Target: stress-response A/B barrel domain-containing protein from Mycobacteriaceae.

Target sequence: MPFTHIVMFKWKDESFAGQPVADALQAVVATVDGVQSYVCGPDINFSPGSVDFAVVGTFDDRDSFVAYRDHPEHQRIINEMIVPNLDTRTVAQLES

Starting nanobody, numbered sequentially along the chain: EVQLVESGGGLVQAGGSLRLSCVASGITIDSYFLAWYRQPPGNERDWVATIYSGNTFYADSVKGRFTVSRDNAKNTLYLQMNSLEPEDTATYYCWDWDNVIWGQGTLVTVSS

In silico complex, binder last:
Amino acid sequence: MPFTHIVMFKWKDESFAGQPVADALQAVVATVDGVQSYVCGPDINFSPGSVDFAVVGTFDDRDSFVAYRDHPEHQRIINEMIVPNLDTRTVAQLES
Amino acid sequence: EVQLVESGGGLVQAGGSLRLSCVASGITIDSYFLAWYRQPPGNERDWVATIYSGNTFYADSVKGRFTVSRDNAKNTLYLQMNSLEPEDTATYYCWDWDNVIWGQGTLVTVSS
Repeated sequence: MPFTHIVMFKWKDESFAGQPVADALQAVVATVDGVQSYVCGPDINFSPGSVDFAVVGTFDDRDSFVAYRDHPEHQRIINEMIVPNLDTRTVAQLES
Repeated sequence: EVQLVESGGGLVQAGGSLRLSCVASGITIDSYFLAWYRQPPGNERDWVATIYSGNTFYADSVKGRFTVSRDNAKNTLYLQMNSLEPEDTATYYCWDWDNVIWGQGTLVTVSS
């Protein structure tokens, strides 16, 4: 059953550059099996008051998502790039 | 209701040690991502340490001095703090990434 993971971030400092985070995440996704689609990046601020960064990934199943989640490079990105700069995180997870 | 309760804070002299505990109530702690944060007086909340799927990560300012661990049988997250410095003075919070909840915090004061 396809598993969709949605997460949104707001940064502590609005000037924090999210593009390097997006690039690093895409590099991990390129090495992981079971990814159906994956979009991430800095919010374009089309609607005022939107978040700073978003990720939408759809995986073949829960196990494919967990393999991505626990990938050593994903863990490094979370703890070295995201967590030190993070103000808020909002998440939703769906199955279809 | 899920609650996280920090304890073990107190007044300690520079060079001393403390062990903080964070006990979950209402559920078993089984999240893949648990963290310690601290908020120095008058400052933003700063990340301290993480347990992520069995791996540990530390802020540069605490590496080699602090150790994060968990005991699933006791439903508890720990922070062992050694070689404490006045700059470590803060309210310490535990945090569960997936459940997005904070504890009430425990105050650590390090005197010179």

Every structure and binding outcome here was computed, and nothing was measured.

## Candidate 1

Serine 53 to arginine in the binder's CDR2 was paired with aspartate 98 to proline in CDR3. Ser53 had hydrogen-bonded to target Asp70, and Asp98 had formed a salt bridge with target Arg89. Following these mutations, predicted binding was greatly reduced, and the starting design remained the reference. No reliable pose emerged. Proline cannot form the salt bridge, a plausible cost that could not be separated from the arginine's effect.

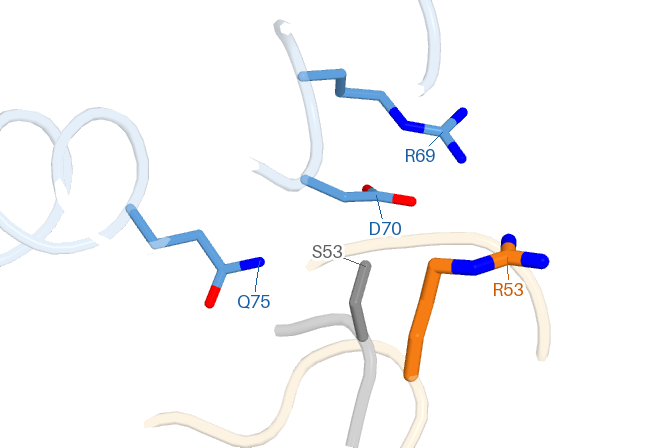
Serine 53 to arginine near target Arg69, Asp70 and Gln75, with the old side chain gray, the new one orange and target residues blue. Here and below, any dashes link polar atoms that lie close in one sampled model; the text counts only contacts that most of the models share.

## Candidate 2

The mutations were tyrosine 32 to glutamate (CDR1), phenylalanine 57 to asparagine (CDR2) and tryptophan 97 to phenylalanine (CDR3). Tyr32 had rested against target Arg69, Phe57 against Gln75 and Asn79, and Trp97 against Phe9, Leu86 and Arg89, with a backbone hydrogen bond to Arg89. The set was annotated as lowering predicted affinity and was dropped. Its placement was uncertain, leaving no contacts to explain the loss.

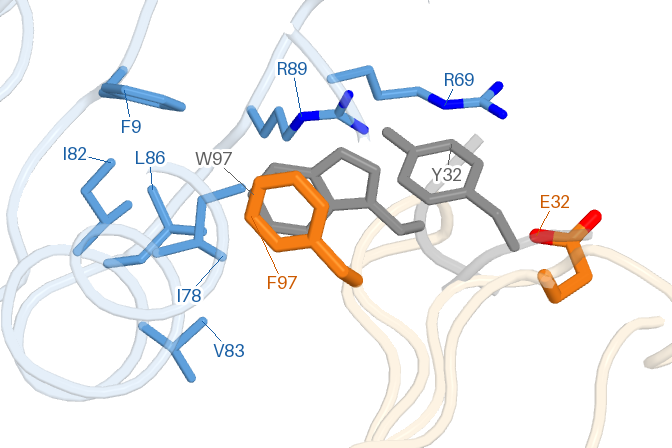
Tryptophan 97 to phenylalanine and tyrosine 32 to glutamate, with target Phe9, Arg69, Leu86 and Arg89.

## Candidate 3

Phenylalanine 57 to valine and tryptophan 97 to leucine replaced the rings lying against target Gln75 and Asn79 and against Phe9, Leu86 and Arg89, respectively. For this variant, predicted affinity rose sharply, and it became the reference.

Val57 only grazed target Asn79, while Leu97 kept the packing and backbone bond with Arg89. The pose shifted: the binder's framework lost its links to target Lys12 and the Trp47 contact with Val83, but binder Tyr37 reached Val83 and the Asn79 backbone, and Phe33 met Gln75. Smaller side chains may together have allowed a better seating.

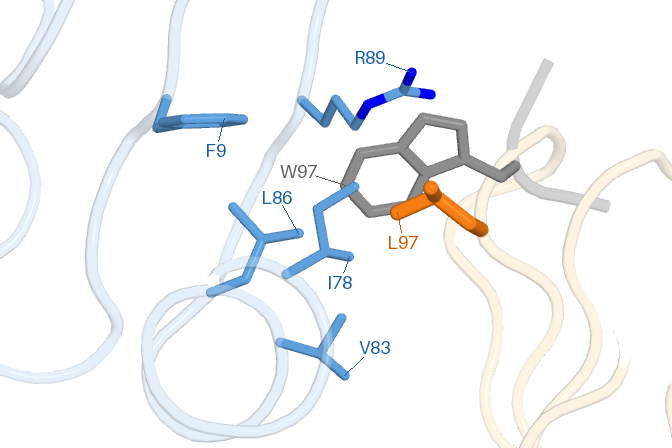
Tryptophan 97 to leucine among target Phe9, Ile78, Val83, Leu86 and Arg89.

## Candidate 4

Phenylalanine 33 to glutamine, in CDR1, replaced a ring packed against target Gln75, Ile78 and Asn79. The mutation made predicted binding stronger and was carried forward. Gln33 hydrogen-bonded to target Asn79, although binder Trp47 lost its bond to that residue and Leu97 its backbone bond to Arg89. An amide probably suited this largely polar helical surface better than a ring.

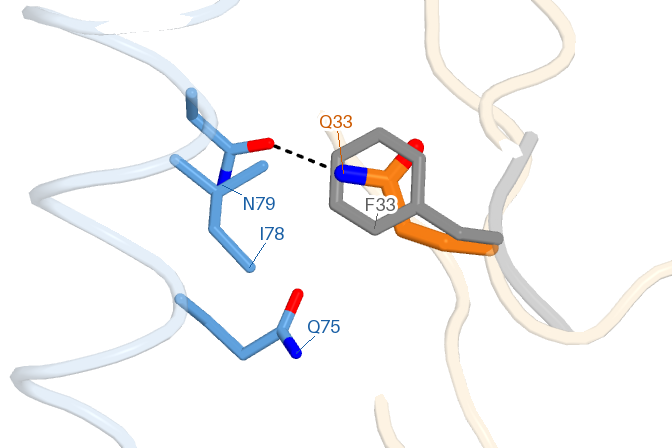
Phenylalanine 33 to glutamine beside target Gln75, Ile78 and Asn79.

## Candidate 5

Leucine 97 to phenylalanine enlarged the CDR3 residue touching target Ile78 and Arg89. The resulting sequence was predicted to bind more loosely, so leucine stayed. Phe97 added contact with target Val83 and a backbone bond to Arg89, but the binder's Ser53 lost its bond to Asp70 and Asp98 its salt bridge. The ring may have gained local packing by displacing polar pairs elsewhere.

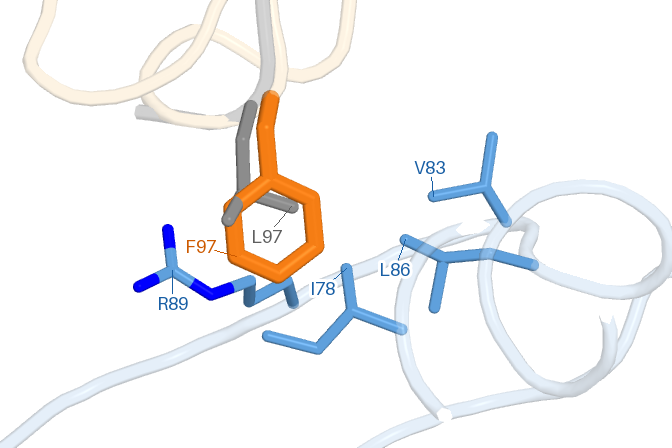
Leucine 97 to phenylalanine among target Ile78, Val83, Leu86 and Arg89.

## Candidate 6

This candidate combined serine 53 to aspartate, leucine 97 to lysine and aspartate 98 to serine. Ser53 had hydrogen-bonded to target Arg69 and Asp70, Leu97 had touched Ile78 and Arg89, and Asp98 had paired with Arg89. After these mutations, modelled binding was much reduced, and none was kept. The complex had no dependable geometry. Charge offered a possible reason, with new like charges near target Asp70 and Arg89 and the salt bridge gone.

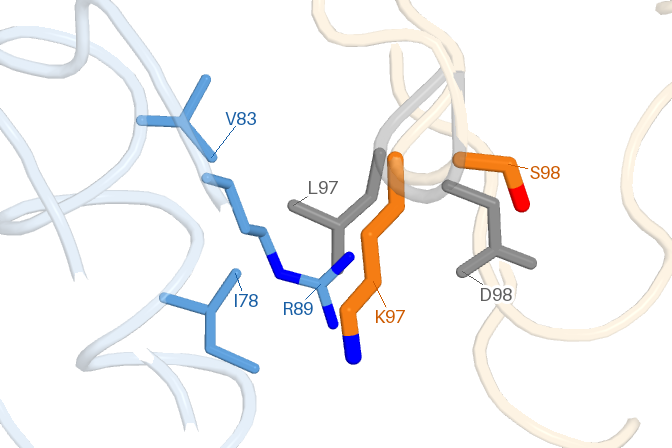
Leucine 97 to lysine and aspartate 98 to serine, laid onto the reference pose by target Ile78, Val83 and Arg89.

## Candidate 7

Tyrosine 52 to arginine changed a CDR2 ring that lay against target Asp70 and Gln75. The computed annotation was strongly affinity-reducing, and the reference stood. No trustworthy pose was found. With this set of neighbouring residues, arginine may have been unable to make up for the ring's packing.

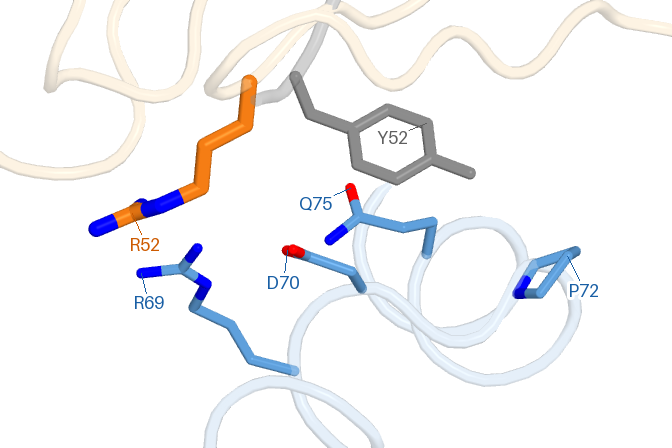
Tyrosine 52 to arginine near target Arg69, Asp70, Pro72 and Gln75.

## Candidate 8

Tyrosine 32 to proline came with valine 100 to alanine in CDR3. Tyr32 had leaned on target Arg69 and hydrogen-bonded to its backbone, Asp70 and Gln75; Val100 had brushed Leu86, Asp87 and Arg89. Relative to the reference, expected affinity fell, and the pair was discarded.

Pro32 kept only the packing on target Arg69, and Ala100 just reached Arg89. Binder Gln33 gained a bond to Gln75 and Leu97 one to the Arg89 backbone contact site, but the Asp98 salt bridge disappeared. The polar losses probably outweighed the gains.

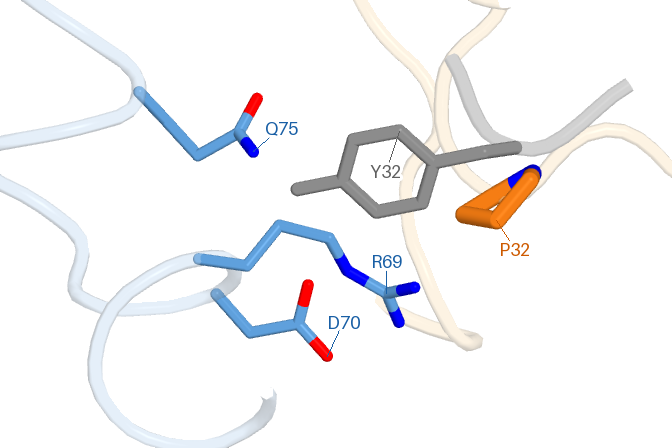
Tyrosine 32 to proline beside target Arg69, Asp70 and Gln75.

## Candidate 9

Serine 53 to proline and leucine 97 to arginine altered the residues bonded to target Arg69 and Asp70 and packed against Ile78 and Arg89, respectively. They made predicted binding far weaker and were not retained. The binder could not be placed reliably. Proline may have strained CDR2, or arginine may have been repelled by target Arg89.

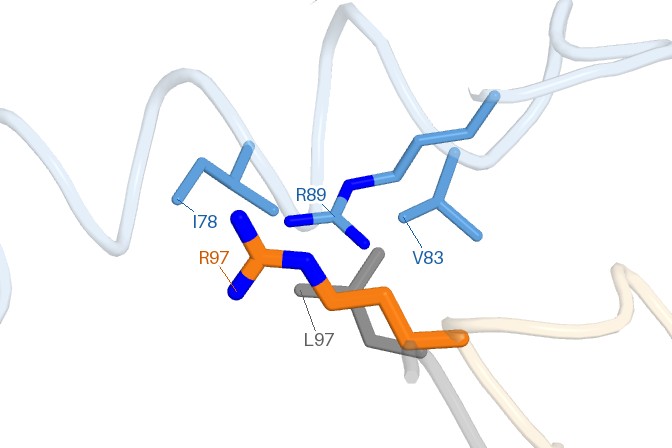
Leucine 97 to arginine near target Ile78, Val83 and Arg89.

## Candidate 10

CDR2 received tyrosine 52 to arginine, serine 53 to glycine and valine 57 to tryptophan. Tyr52 had contacted target Asp70 and Gln75, Ser53 had bonded to Arg69 and Asp70, and Val57 had scarcely reached Asn79. This sequence was predicted to bind more tightly and became the reference.

Trp57 covered target Asp70 and Gln75 and hydrogen-bonded to the Asp70 backbone. Arg52 lay against target Arg69 despite their like charges, and Gly53 made no lasting contact. Binder Gln33 bonded to Gln75, while Tyr32 let go of Arg69 and Asp70. Since Arg52 alone had been harmful, its partners apparently mattered: tryptophan may have taken over the old tyrosine's packing, with glycine giving the loop freedom.

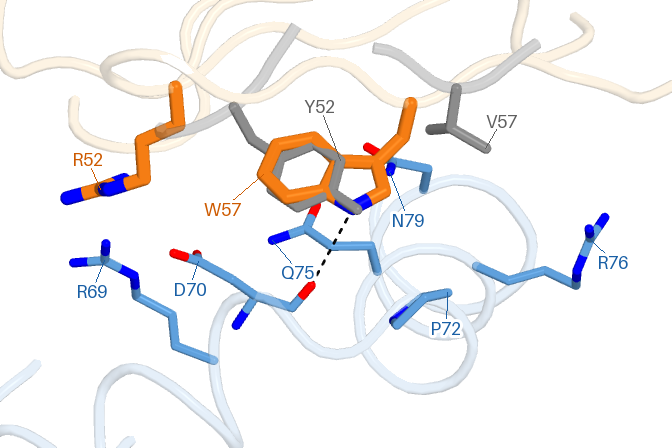
Tyrosine 52 to arginine and valine 57 to tryptophan, with target Arg69, Asp70, Gln75 and Asn79.

## Candidate 11

Glutamine 33 to tyrosine was combined with valine 100 to isoleucine. Gln33 had bonded to target Gln75, and Val100 now sat against Leu86 and Arg89. Following these mutations, computed binding was greatly reduced, and neither was kept. Tyr33 merely packed against target Gln75, Ile100 touched only Leu86, and binder Trp95 lost Leu86. Either the missing hydrogen bond or disturbed CDR3 packing could have been responsible.

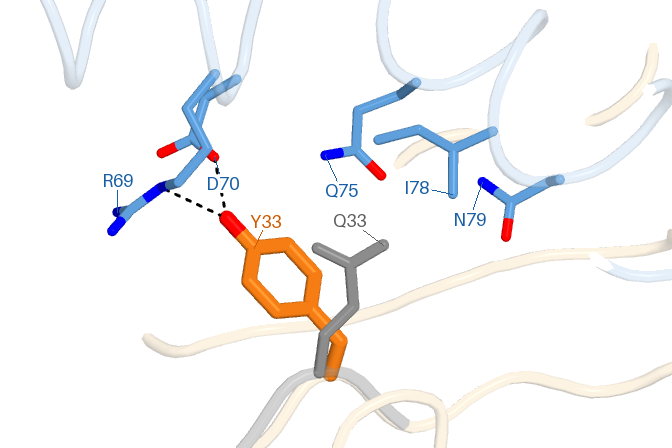
Glutamine 33 to tyrosine near target Gln75, Ile78 and Asn79.

## Candidate 12

Aspartate 98 to proline, this time alone, replaced the salt-bridge partner of target Arg89. It was annotated as strongly reducing predicted affinity, so aspartate stayed. Pro98 hardly reached Arg89, and binder Leu97 lost target Ile78. The charge pair probably anchored CDR3, though proline may also have distorted the loop.

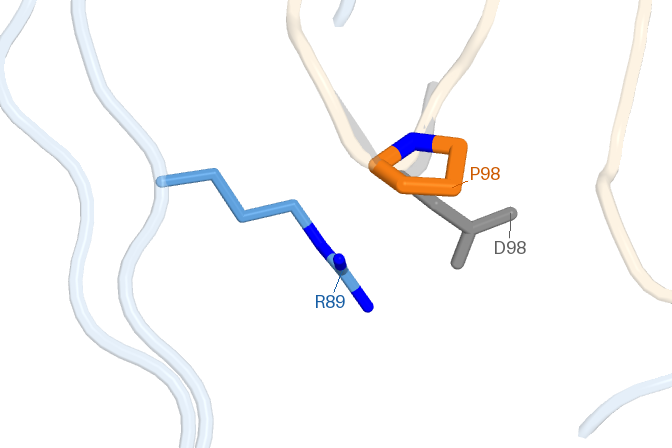
Aspartate 98 to proline beside target Arg89.

## Candidate 13

The mutations were asparagine 55 to lysine and tryptophan 57 to leucine in CDR2, plus leucine 97 to phenylalanine. Asn55 had bonded to target Asp70, Trp57 had engaged Asp70 and Gln75, and Leu97 had touched Ile78 and Arg89. For this variant, modelled affinity fell steeply, leaving the reference in place. Lys55 only skimmed target Asp70, Leu57 kept just Gln75, and Phe97 again added Val83. That extra packing apparently could not offset the weakened hold on Asp70.

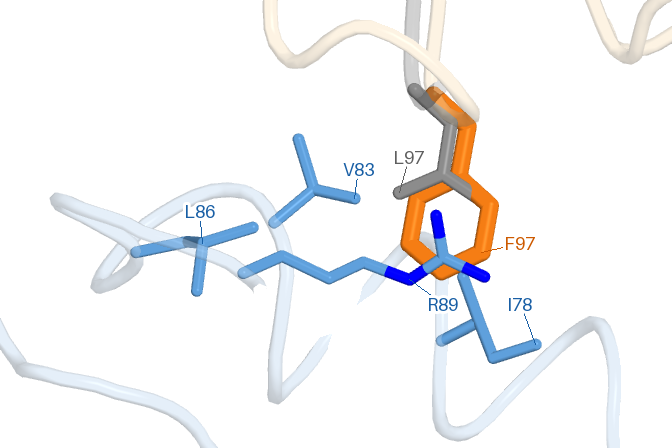
Leucine 97 to phenylalanine with target Ile78, Val83, Leu86 and Arg89.

## Candidate 14

Valine 100 to lysine changed the CDR3 side chain resting on target Leu86 and Arg89. It made predicted binding much weaker and was dropped. Lys100 contacted target Thr88 instead, and binder Trp95 lost Leu86. A long, positive side chain probably fitted poorly between a leucine and an arginine.

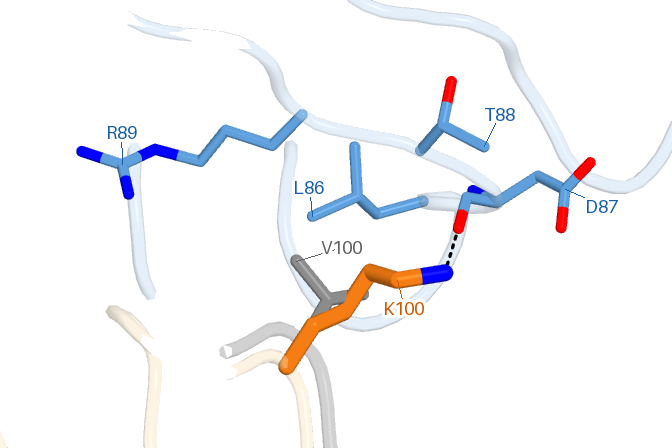
Valine 100 to lysine near target Leu86, Asp87, Thr88 and Arg89.

## Candidate 15

Threonine 50 to isoleucine in CDR2 accompanied aspartate 98 to tyrosine. Thr50 had hydrogen-bonded to target Asn79, and Asp98 had paired with Arg89. The sequence containing them was predicted to bind far more loosely and was set aside. No credible pose resulted. Isoleucine lacks the hydroxyl and tyrosine the charge, so either loss could have contributed.

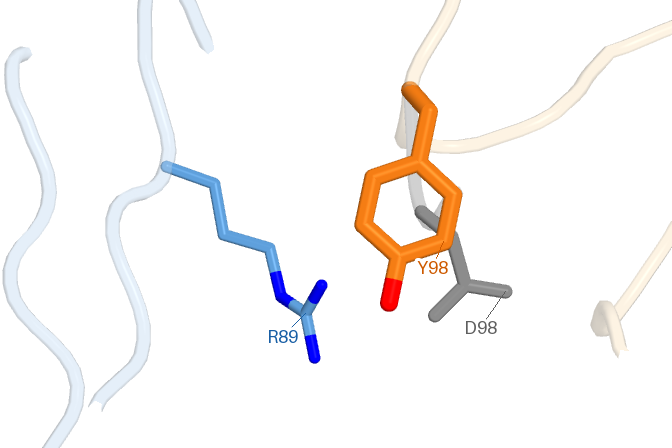
Aspartate 98 to tyrosine, laid onto the reference pose beside target Arg89.

## Candidate 16

This candidate carried threonine 50 to phenylalanine, arginine 52 to aspartate and aspartate 98 to asparagine. The old residues had engaged target Asn79, Arg69 and Arg89, respectively. After these mutations, predicted binding was sharply reduced, and the reference was unchanged. The pose was unresolved. Any benefit from an opposite charge near target Arg69 may have been swamped by removing the hydroxyl at 50 and the charge at 98.

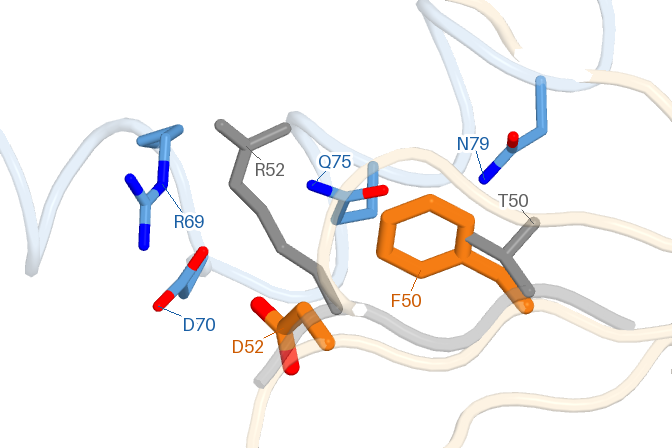
Arginine 52 to aspartate and threonine 50 to phenylalanine, laid onto the reference pose by target Arg69, Asp70, Gln75 and Asn79.

## Final design

Candidate 10 was the best overall, with a confidently modelled interface and far better predicted binding than the start. It carried Gln33, Arg52, Gly53, Trp57 and Leu97.

Final sequence: EVQLVESGGGLVQAGGSLRLSCVASGITIDSYQLAWYRQPPGNERDWVATIRGGNTWYADSVKGRFTVSRDNAKNTLYLQMNSLEPEDTATYYCWDLDNVIWGQGTLVTVSS

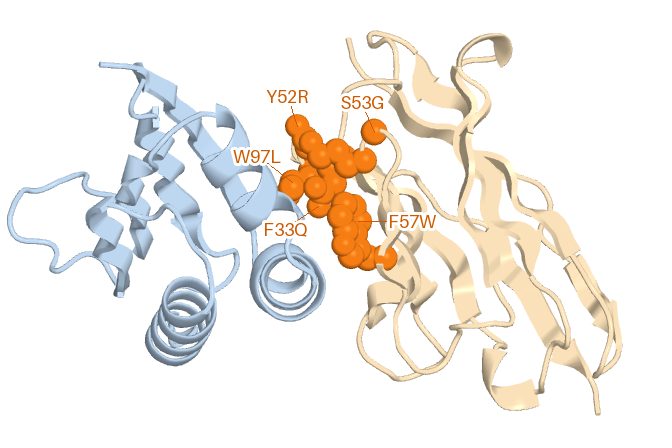
The whole final complex, with the target pale blue, the binder pale orange and side chains that differ from the start as orange spheres.

## What the target wants

Along the target's helical surface, the predictions favored polar partners: binder Gln33 for Gln75, Thr50 and Tyr37 for Asn79, Asn55 for Asp70, and Asp60 for Arg76. A large ring at binder position 57 covered Asp70 and Gln75, but was favored only as tested, together with Arg52 and Gly53. Binder Trp47 packed against Asn79 and Glu80, and Tyr37, Trp95 and Trp102 covered hydrophobic Val83; these positions were never varied.

Around target Ile78, Leu86 and Arg89, the predictions favored modest aliphatic side chains, Leu97 and Val100, beside a negative charge at 98. They disfavored phenylalanine at 97, proline at 98, lysine at 100 and arginine at 52 on its own. Positive charge at 97, hydrophobic replacements at 50 and other substitutions at 98 also fared poorly, though only in combinations.